# Shaping a nanobody against a DUF721 domain-containing protein

Target, a DUF721 domain-containing protein from Flavobacteriales: MNKPDLRGISEILKVFKDPFRDKNAYKLGLVQNAWIEILGNQAFQKVRKFSLKGETLYVKCDSNSLRHELSMQKTRLVNAIQVKLGEEVNISEIILN

Starting nanobody, the binder: QVQLQESGGGLVQPGGSLRLSCAASGLTDSILIMGWFRQAPGKEREFVAMIRLIIGSTDYADSVKGRFTISRDNGKNTVYLQMDSLKPEDTAVYYCAAASYGSGPDLLPEEVDSWGQGTQVTVSS

The two are predicted to dock like this:
Amino acid sequence: MNKPDLRGISEILKVFKDPFRDKNAYKLGLVQNAWIEILGNQAFQKVRKFSLKGETLYVKCDSNSLRHELSMQKTRLVNAIQVKLGEEVNISEIILN
Amino acid sequence: QVQLQESGGGLVQPGGSLRLSCAASGLTDSILIMGWFRQAPGKEREFVAMIRLIIGSTDYADSVKGRFTISRDNGKNTVYLQMDSLKPEDTAVYYCAAASYGSGPDLLPEEVDSWGQGTQVTVSS
């Protein structure tokens, strides 16, 4: 199966829930899961890097067409990701590089 | 409220083709997936295909991969299911579905927010 599912990613994140580990990596894992559920695995495979600074998600993307398509729907994408994340992670904007 | 109306069902010979259409009205930005399920007599409703509405990525049940193609129009209000190389086991009522999210590579019936009324596809000689 070439498509990650929520259970597999969730199991990995549970292993990294030690309170003394880097919580930024945990939050990025939750964001990656939301991305895959909303946009699919193929779109995730075109992302070179996610990084989170404050409430801003930075997405470095190899595909000009994906970047363009997402830039036209940023508000819808941000809202959809935030709904999936609930109160655990706050994202107010996405920057597409 | 989202309303879904299917069309394009009918009787077709094995190896033939049909194209189903699902016209949606009242779509909100919170609806992120549209797709198709089917239900044969005496069986549970099963996932067939879905398309994710933000970028158009698709997923299919293994039983239809390579034979069925889900797509949408430029306005993103109509979803199609092109069904090629049809087999008798594809005989079913086909339902259009709309959902705000899914938890995996297929869509579960309980995740569906709105269903169409269904259109019959019969593959028989």
């Amino acid at each position: 199966m070439n498509k990650p599912d929520l259970r597999g990613i969730s199991e990995i994140l549970k292993v990294f829930k030690d309170p003394f580990r880097d919580k930024n990596a945990y939050k990025l894992g939750l964001v990656q899961n939301a991305w895959i559920e909303i946009l699919g695995n193929q779109a995730f495979q075109k992302v070179r890097k996610f990084s989170l600074k404050g409430e801003t998600l930075y997405v470095k993307c190899d595909s000009n067409s994906l970047r363009h398509e997402l830039s036209m729907q940023k508000t819808r994408l941000v809202n959809a990701i935030q709904v999936k994340l609930g109160e655990e992670v706050n994202i107010s904007e996405i920057i597409l590089n | 409220q989202v309303q879904l109306q299917e069309s394009g069902g009918g009787l077709v010979q094995p190896g033939g083709s049909l194209r189903l259409s699902c016209a949606a009205s009242g779509l909100t930005d919170s609806i992120l997936i549209m797709g198709w399920f089917r239900q044969a007599p005496g069986k549970e409703r099963e996932f067939v295909a879905m398309i994710r509405l933000i970028i158009g990525s698709t997923d299919y049940a293994d039983s239809v991969k390579g034979r069925f193609t889900i797509s949408r129009d430029n306005g993103k209000n109509t979803v199609y299911l092109q069904m090629d190389s049809l087999k008798p086991e594809d005989t079913a009522v086909y339902y259009c579905a709309a959902a705000s999210y899914g938890s995996g590579p297929d869509l579960l019936p309980e995740e569906v927010d709105s269903w169409g009324q269904g259109t019959q596809v019969t593959v028989s000689s």

The site on the target is mostly helical. Ile38, Leu39, Leu66, Leu70, Leu77 and Ala80 supply hydrophobic surface, while Glu37, Glu69, Gln73, Arg76 and Lys84 offer charged or polar groups. Numbering is sequential along each chain, including the nanobody's binding loops, CDR1 to CDR3.

All structures and binding effects here are computed rather than measured.

## D29K and D106P

Binder Asp29 in CDR1 hydrogen-bonds through its backbone to target Arg76, while Asp106 in CDR3 has no steady contact. Together, these swaps greatly raise predicted affinity.

Neither new residue touches the target steadily, but binder Arg52 gains a hydrogen bond to the target's Ile38 backbone, and binder Tyr101 settles against target Glu37 and Ile38. The benefit may be indirect, through loop shape or lost negative charge. Both swaps are kept.

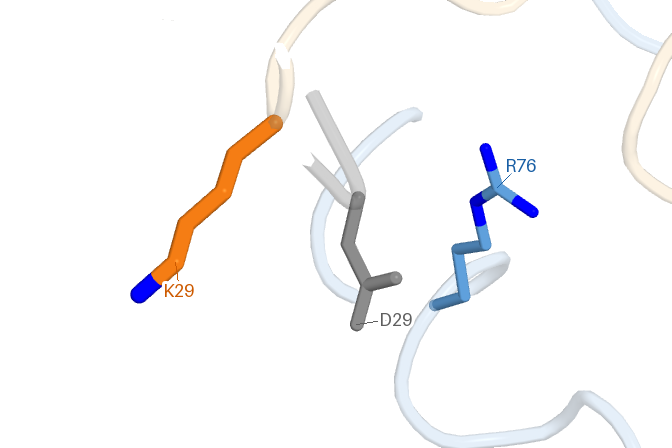
D29K beside target Arg76, with the old side chain gray, the new one orange and the target blue. Here and below, any dashes link polar atoms that lie close in one sampled model; a bond that most other predictions lack is treated as absent in the text.

## Y101G

Tyr101 in CDR3 rests against target Glu37, Ile38 and Lys84 and hydrogen-bonds to the backbones of Ala80 and Lys84. Y101G is predicted to be roughly neutral for binding.

Glycine only grazes the target, but binder Ser100 gains a backbone hydrogen bond to target Lys84, which may compensate. Tyrosine stays.

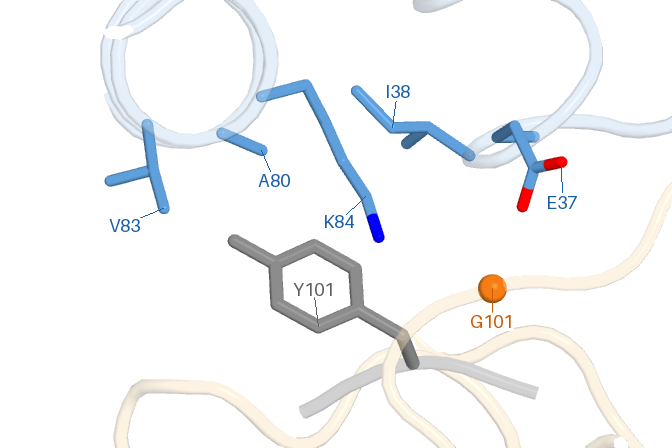
Y101G near target Glu37, Ile38 and Lys84.

## I54F

Ile54 in CDR2 nestles among target Leu39, Gln73, Arg76 and Leu77. Relative to the best design so far, I54F makes the modelled interaction much weaker.

No reliable binding arrangement emerges, so contacts cannot explain the loss. The swap is dropped.

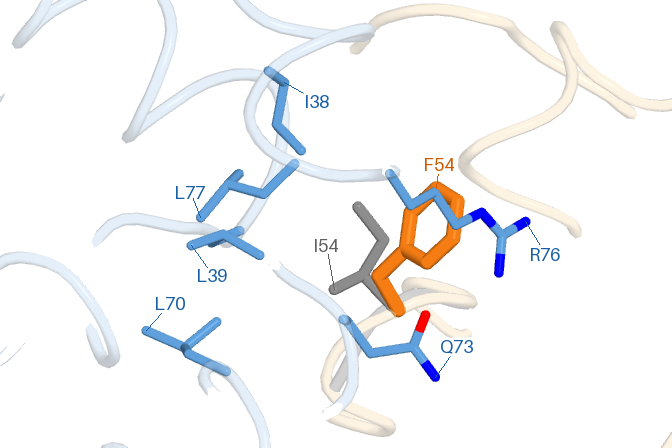
I54F overlaid on the earlier pose, near target Leu39, Gln73 and Leu77.

## L32P

Leu32 in CDR1 leans on target Ile38. Placed in the best design so far, L32P seems highly unfavorable to predicted binding.

Proline reaches target Ile38 and Ala80, but the nanobody shifts and its Tyr101 loses hold of those residues. The constrained backbone may interfere with the tyrosine's fit. Leucine stays.

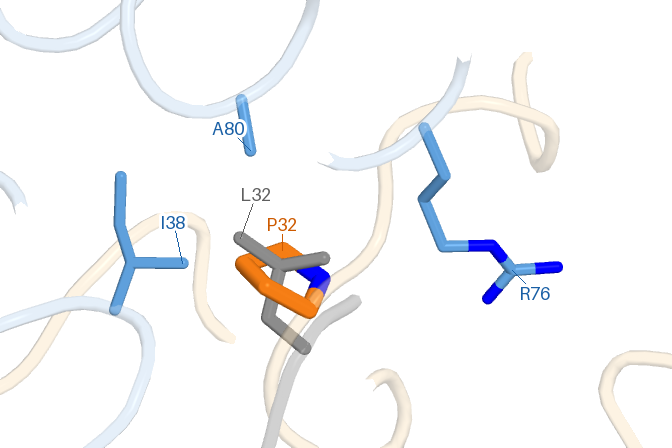
L32P near target Ile38, Arg76 and Ala80.

## L53G, I54N and S57P

In CDR2, Leu53 grazes target Arg76, Ile54 sits against target Leu39 and Leu77, and Ser57 brushes target Leu39. The prediction classes this variant as strongly affinity-reducing.

Its placement is uncertain. Lost hydrophobic bulk or an altered loop backbone could be responsible, and none of the swaps is kept.

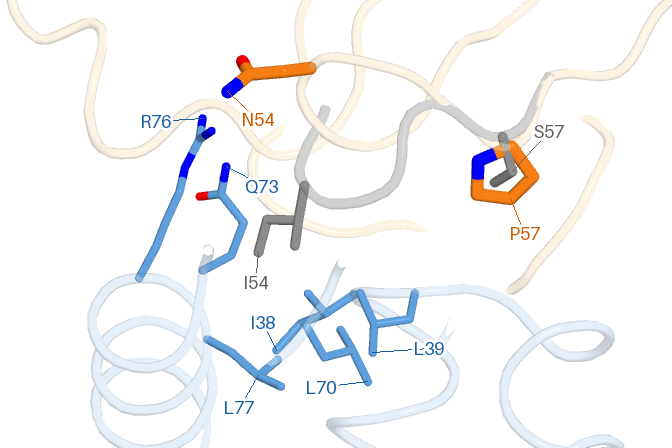
I54N and S57P overlaid on the earlier pose, near target Leu39 and Leu77.

## I54V

This swap trims a carbon from binder Ile54, which touches target Leu39, Gln73, Arg76 and Leu77. It sharply lowers predicted affinity.

No dependable pose is found, perhaps because valine underfills the space. Isoleucine stays.

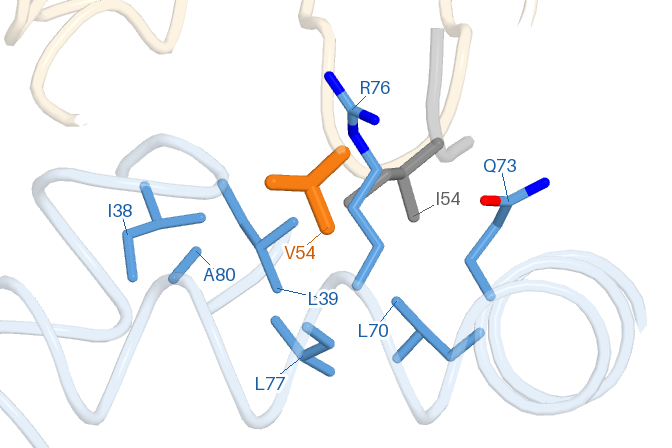
I54V among target Leu39, Gln73, Arg76 and Leu77.

## I55A and D113V

Ile55 in CDR2 lies against target Leu39, while Asp113 in CDR3 makes no lasting contact. The pair of swaps is predicted to be very detrimental to binding.

The complex is poorly defined. Lost packing at binder position 55 is plausible, though the effects cannot be separated. Both are dropped.

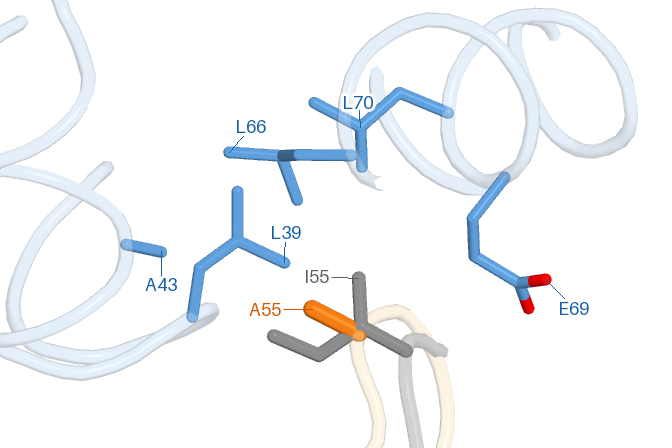
I55A near target Leu39, Leu66 and Leu70.

## R52K, I55T and G102L

Arg52 in CDR2 hydrogen-bonds to the target backbone at Glu37 and Ile38. Binder Ile55 touches target Leu39, and Gly102 in CDR3 bonds backbone to backbone with target Glu37. These swaps make the computed interaction far weaker.

The variant has no trustworthy pose and is discarded. Lysine may fail to reproduce arginine's hydrogen bonds, and threonine may be too polar for its neighbors.

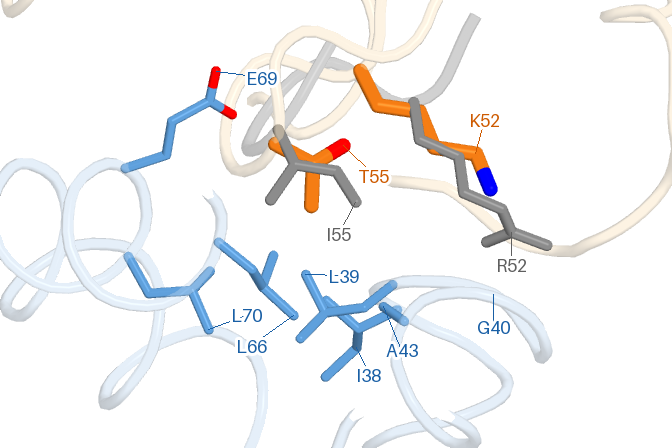
R52K and I55T near target Ile38, Leu39 and Gly40.

## R52S and I54P

Besides holding the target backbone, binder Arg52 covers target Leu39 and Gly40, while binder Ile54 bridges target Leu39 and Leu77. Swapping both appears strongly unfavorable to modelled binding.

No clear pose remains, plausibly because serine is too short and proline distorts CDR2. Neither is kept.

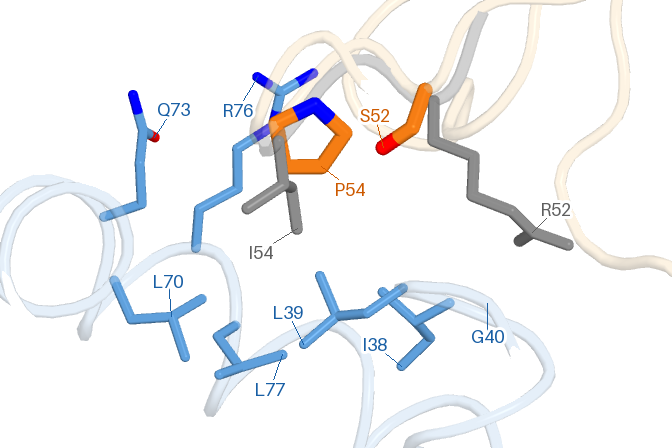
R52S and I54P overlaid on the earlier pose, near target Leu39, Gly40 and Leu77.

## S103R

Ser103 in CDR3 only skims target Ile36 and Glu37. The prediction classes S103R as affinity-enhancing.

Arginine lies along target Glu37 and forms a salt bridge with it, so its reach and positive charge probably explain the gain. The swap joins the best design so far.

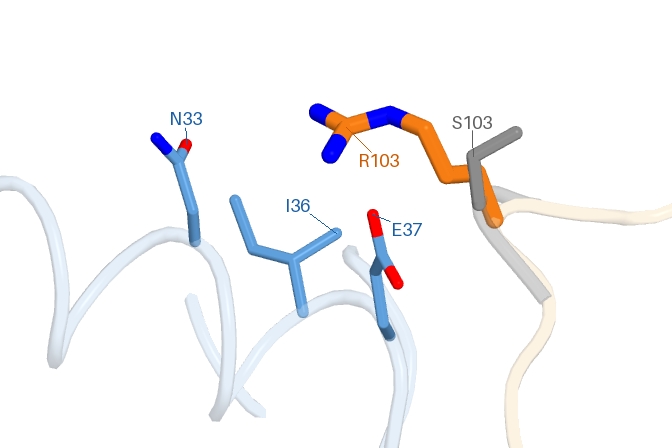
S103R near target Asn33, Ile36 and Glu37.

## K29D, I54F and Y101G

Binder Lys29 has no steady partner, Ile54 occupies the patch around target Leu39, and Tyr101 covers target Glu37, Ile38 and Lys84. This combination lowers predicted affinity.

Binder Phe54 adds target Ile38 and Ala80 to its contacts, while the tyrosine's packing disappears, as does binder Ile31's hydrogen bond to target Arg76. The losses may outweigh the gains. The variant is dropped.

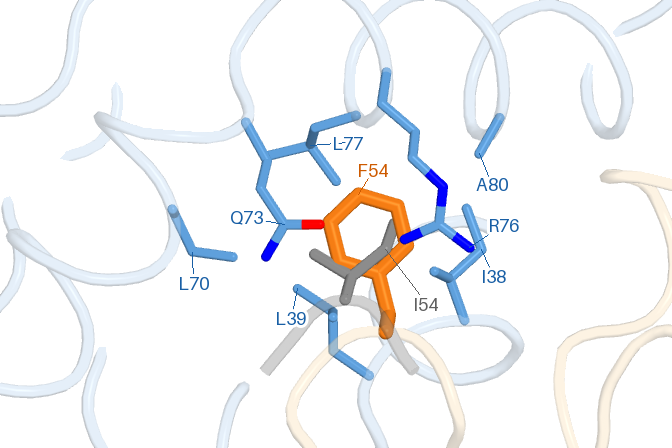
I54F near target Ile38, Leu39 and Ala80.

## I54F alongside Arg103

Binder Ile54, still against target Leu39, Gln73, Arg76 and Leu77, is now swapped alone. I54F is predicted to be highly detrimental to binding.

The ring reaches target Ile38 and Ala80, but binder Ile55 loses target Leu39. Extra bulk may be hard to accommodate in this setting, and isoleucine stays.

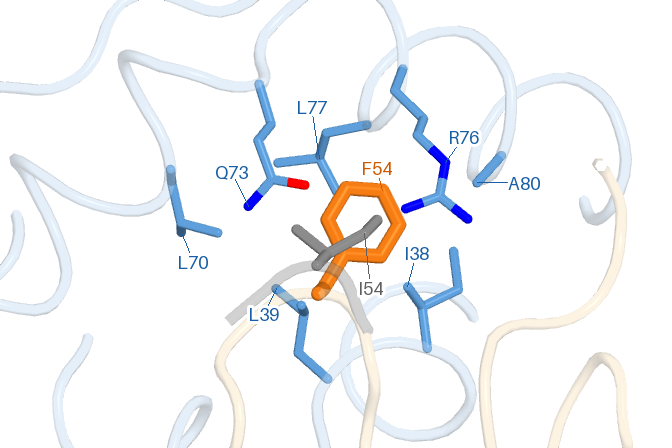
I54F among target Ile38, Leu39, Leu77 and Ala80.

## L32P, I54F and Y101G

Binder Leu32 now touches target Ile38, Arg76 and Ala80. Binder Tyr101 also engages target Ile38 and Ala80, and binder Ile54 sits by target Leu39. Relative to the best design so far, the swaps make the predicted interaction stronger, and all are kept.

Binder Phe54 extends onto target Ile38 and Ala80 and hydrogen-bonds through its backbone to Gln73. Binder Pro32 retains target Ile38.

Tried singly, L32P and I54F were very harmful in the predictions and Y101G was neutral. Perhaps shrinking both neighbors makes room for the ring.

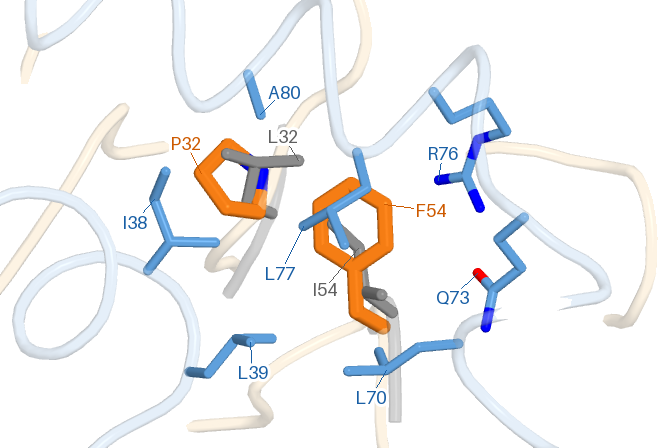
I54F and L32P near target Ile38, Arg76 and Ala80.

## S30D and S57D

Ser30 in CDR1 rests on target Arg76, while Ser57 in CDR2 now has no steady contact. These swaps seem inconsequential for predicted binding.

Binder Asp30 gains a salt bridge to target Arg76 and a hydrogen bond to Asn79, and binder Asp57 brushes target Gln42. The cost of stripping water from the charges may cancel the benefit. The serines stay.

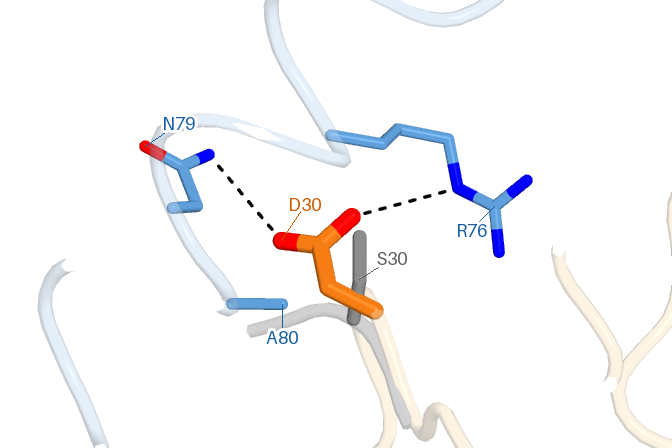
S30D near target Arg76, Asn79 and Ala80.

## I55L, G101V and G102A

Binder Ile55 touches target Leu39, Gly101 skims target Glu37 and Lys84, and Gly102 bonds to the target's Glu37 backbone. The variant is computed to be strongly affinity-reducing.

Contacts do not explain this, since leucine and valine touch more of the target and alanine keeps the hydrogen bond. CDR3 may need backbone angles that favor glycine. The swaps are dropped.

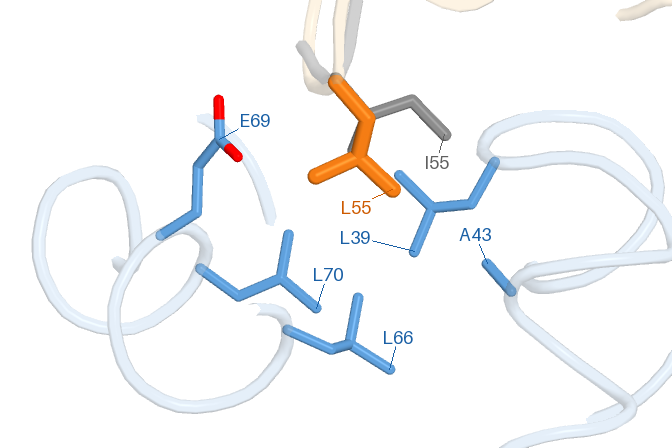
I55L near target Leu39, Leu66 and Leu70, with the old binder overlaid on the new pose.

## I31M

Ile31 in CDR1 makes only glancing contact with target Arg76. I31M leaves predicted affinity about unchanged.

Methionine finds no steady partner, suggesting that this side chain contributes little. Isoleucine stays.

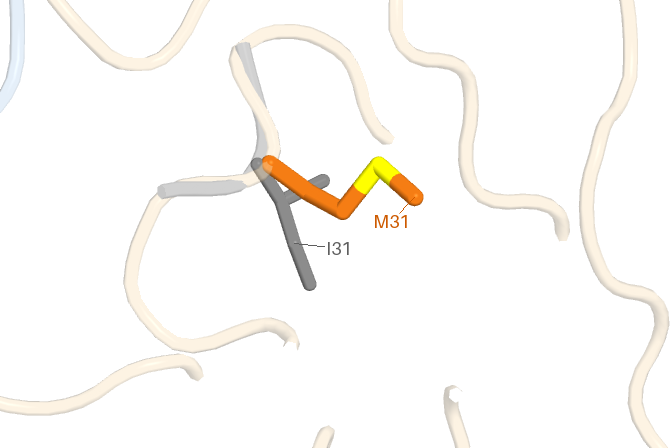
I31M, with no target residue close enough to draw.

## F54L

Binder Phe54 spans target Ile38, Leu39, Gln73, Arg76, Leu77 and Ala80. F54L is predicted to be detrimental to binding.

Leucine keeps the backbone hydrogen bond to target Gln73 but misses Ile38 and Ala80, suggesting that the ring's reach matters here. Phenylalanine stays.

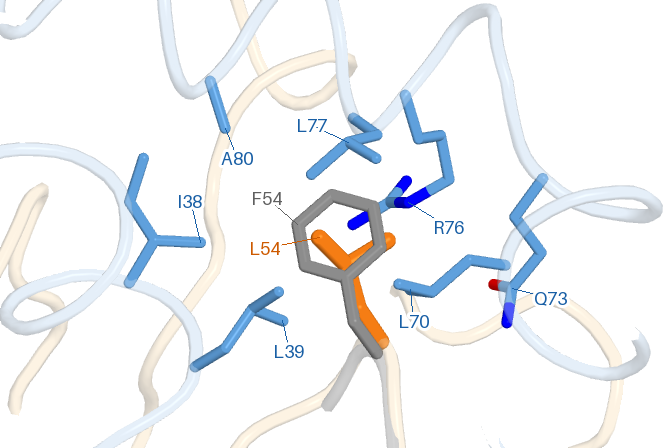
F54L near target Ile38, Gln73 and Ala80.

## S30Y, I31Y and R52Q

Binder Ser30 and Ile31 lie by target Arg76, and binder Arg52 holds the target backbone at Glu37 and Ile38. These swaps make the modelled interaction much weaker.

The variant cannot be placed reliably and is discarded. Losing arginine or crowding CDR1 with rings could each contribute.

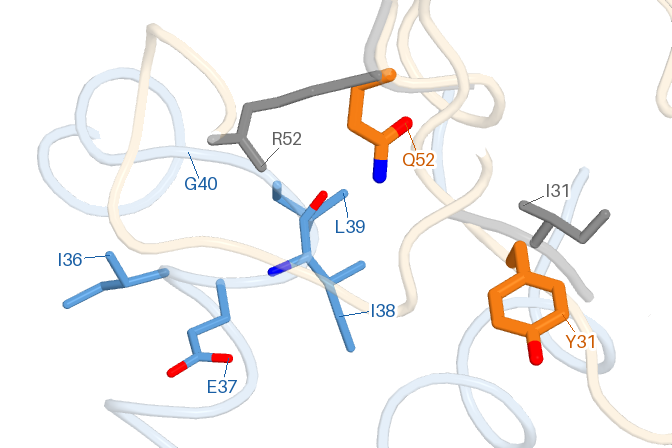
R52Q and I31Y overlaid on the earlier pose, near target Glu37, Ile38 and Leu39.

## I33V

Ile33 in CDR1 lightly brushes target Glu37 and Ile38. I33V appears to matter little for predicted binding.

Valine makes the same faint contacts, so the extra carbon is probably dispensable. Binder Ser100 gains a hydrogen bond to target Lys84 without evident benefit. Isoleucine stays.

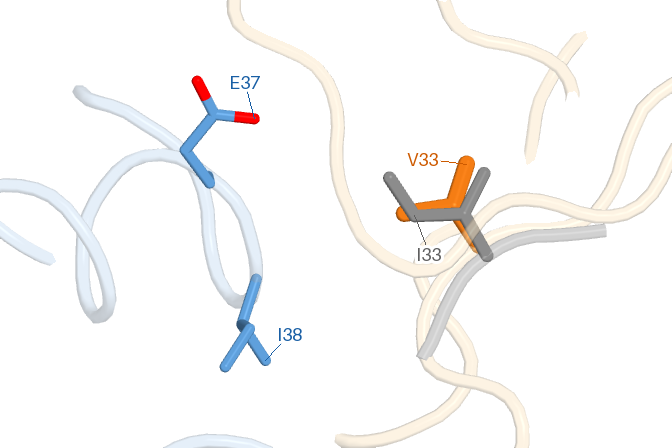
I33V near target Glu37 and Ile38.

## The best design and what this target wants

The best design overall carries D29K, L32P, I54F, Y101G, S103R and D106P. It is predicted to bind far better than the start, with a confidently modelled interface.

Final sequence: QVQLQESGGGLVQPGGSLRLSCAASGLTKSIPIMGWFRQAPGKEREFVAMIRLFIGSTDYADSVKGRFTISRDNGKNTVYLQMDSLKPEDTAVYYCAAASGGRGPPLLPEEVDSWGQGTQVTVSS

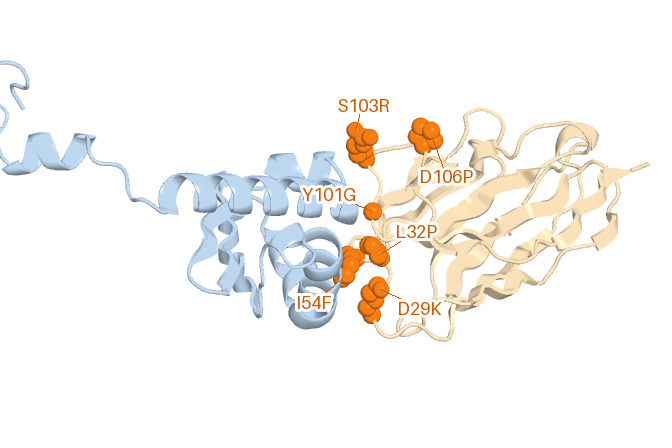
The final complex, with the target pale blue, the binder pale orange and the changed side chains as orange spheres.

The predictions favor an interface centered on CDR2. Binder position 54 needs a sizable hydrophobic side chain against target Leu39 and Leu77. Phenylalanine does best when accompanied by Pro32 and Gly101, while isoleucine suits Leu32 and Tyr101. Binder Arg52 and Gly102 hold the target backbone around Glu37, and binder Ile55 covers target Leu39. Every variant replacing one of these fares much worse, though none changes it alone.

Around this core, the predictions favor Lys29 with Pro106, and arginine at binder position 103, although its salt bridge to target Glu37 is not among the final design's steady contacts. Framework Arg72 pairs with target Glu69.

They argue against shrinking binder position 54, enlarging it without adjusting its neighbors, or trading CDR2's hydrophobic residues for small or polar ones. Added contacts alone do not ensure better predicted binding, so swaps that share a patch of the target are best judged together.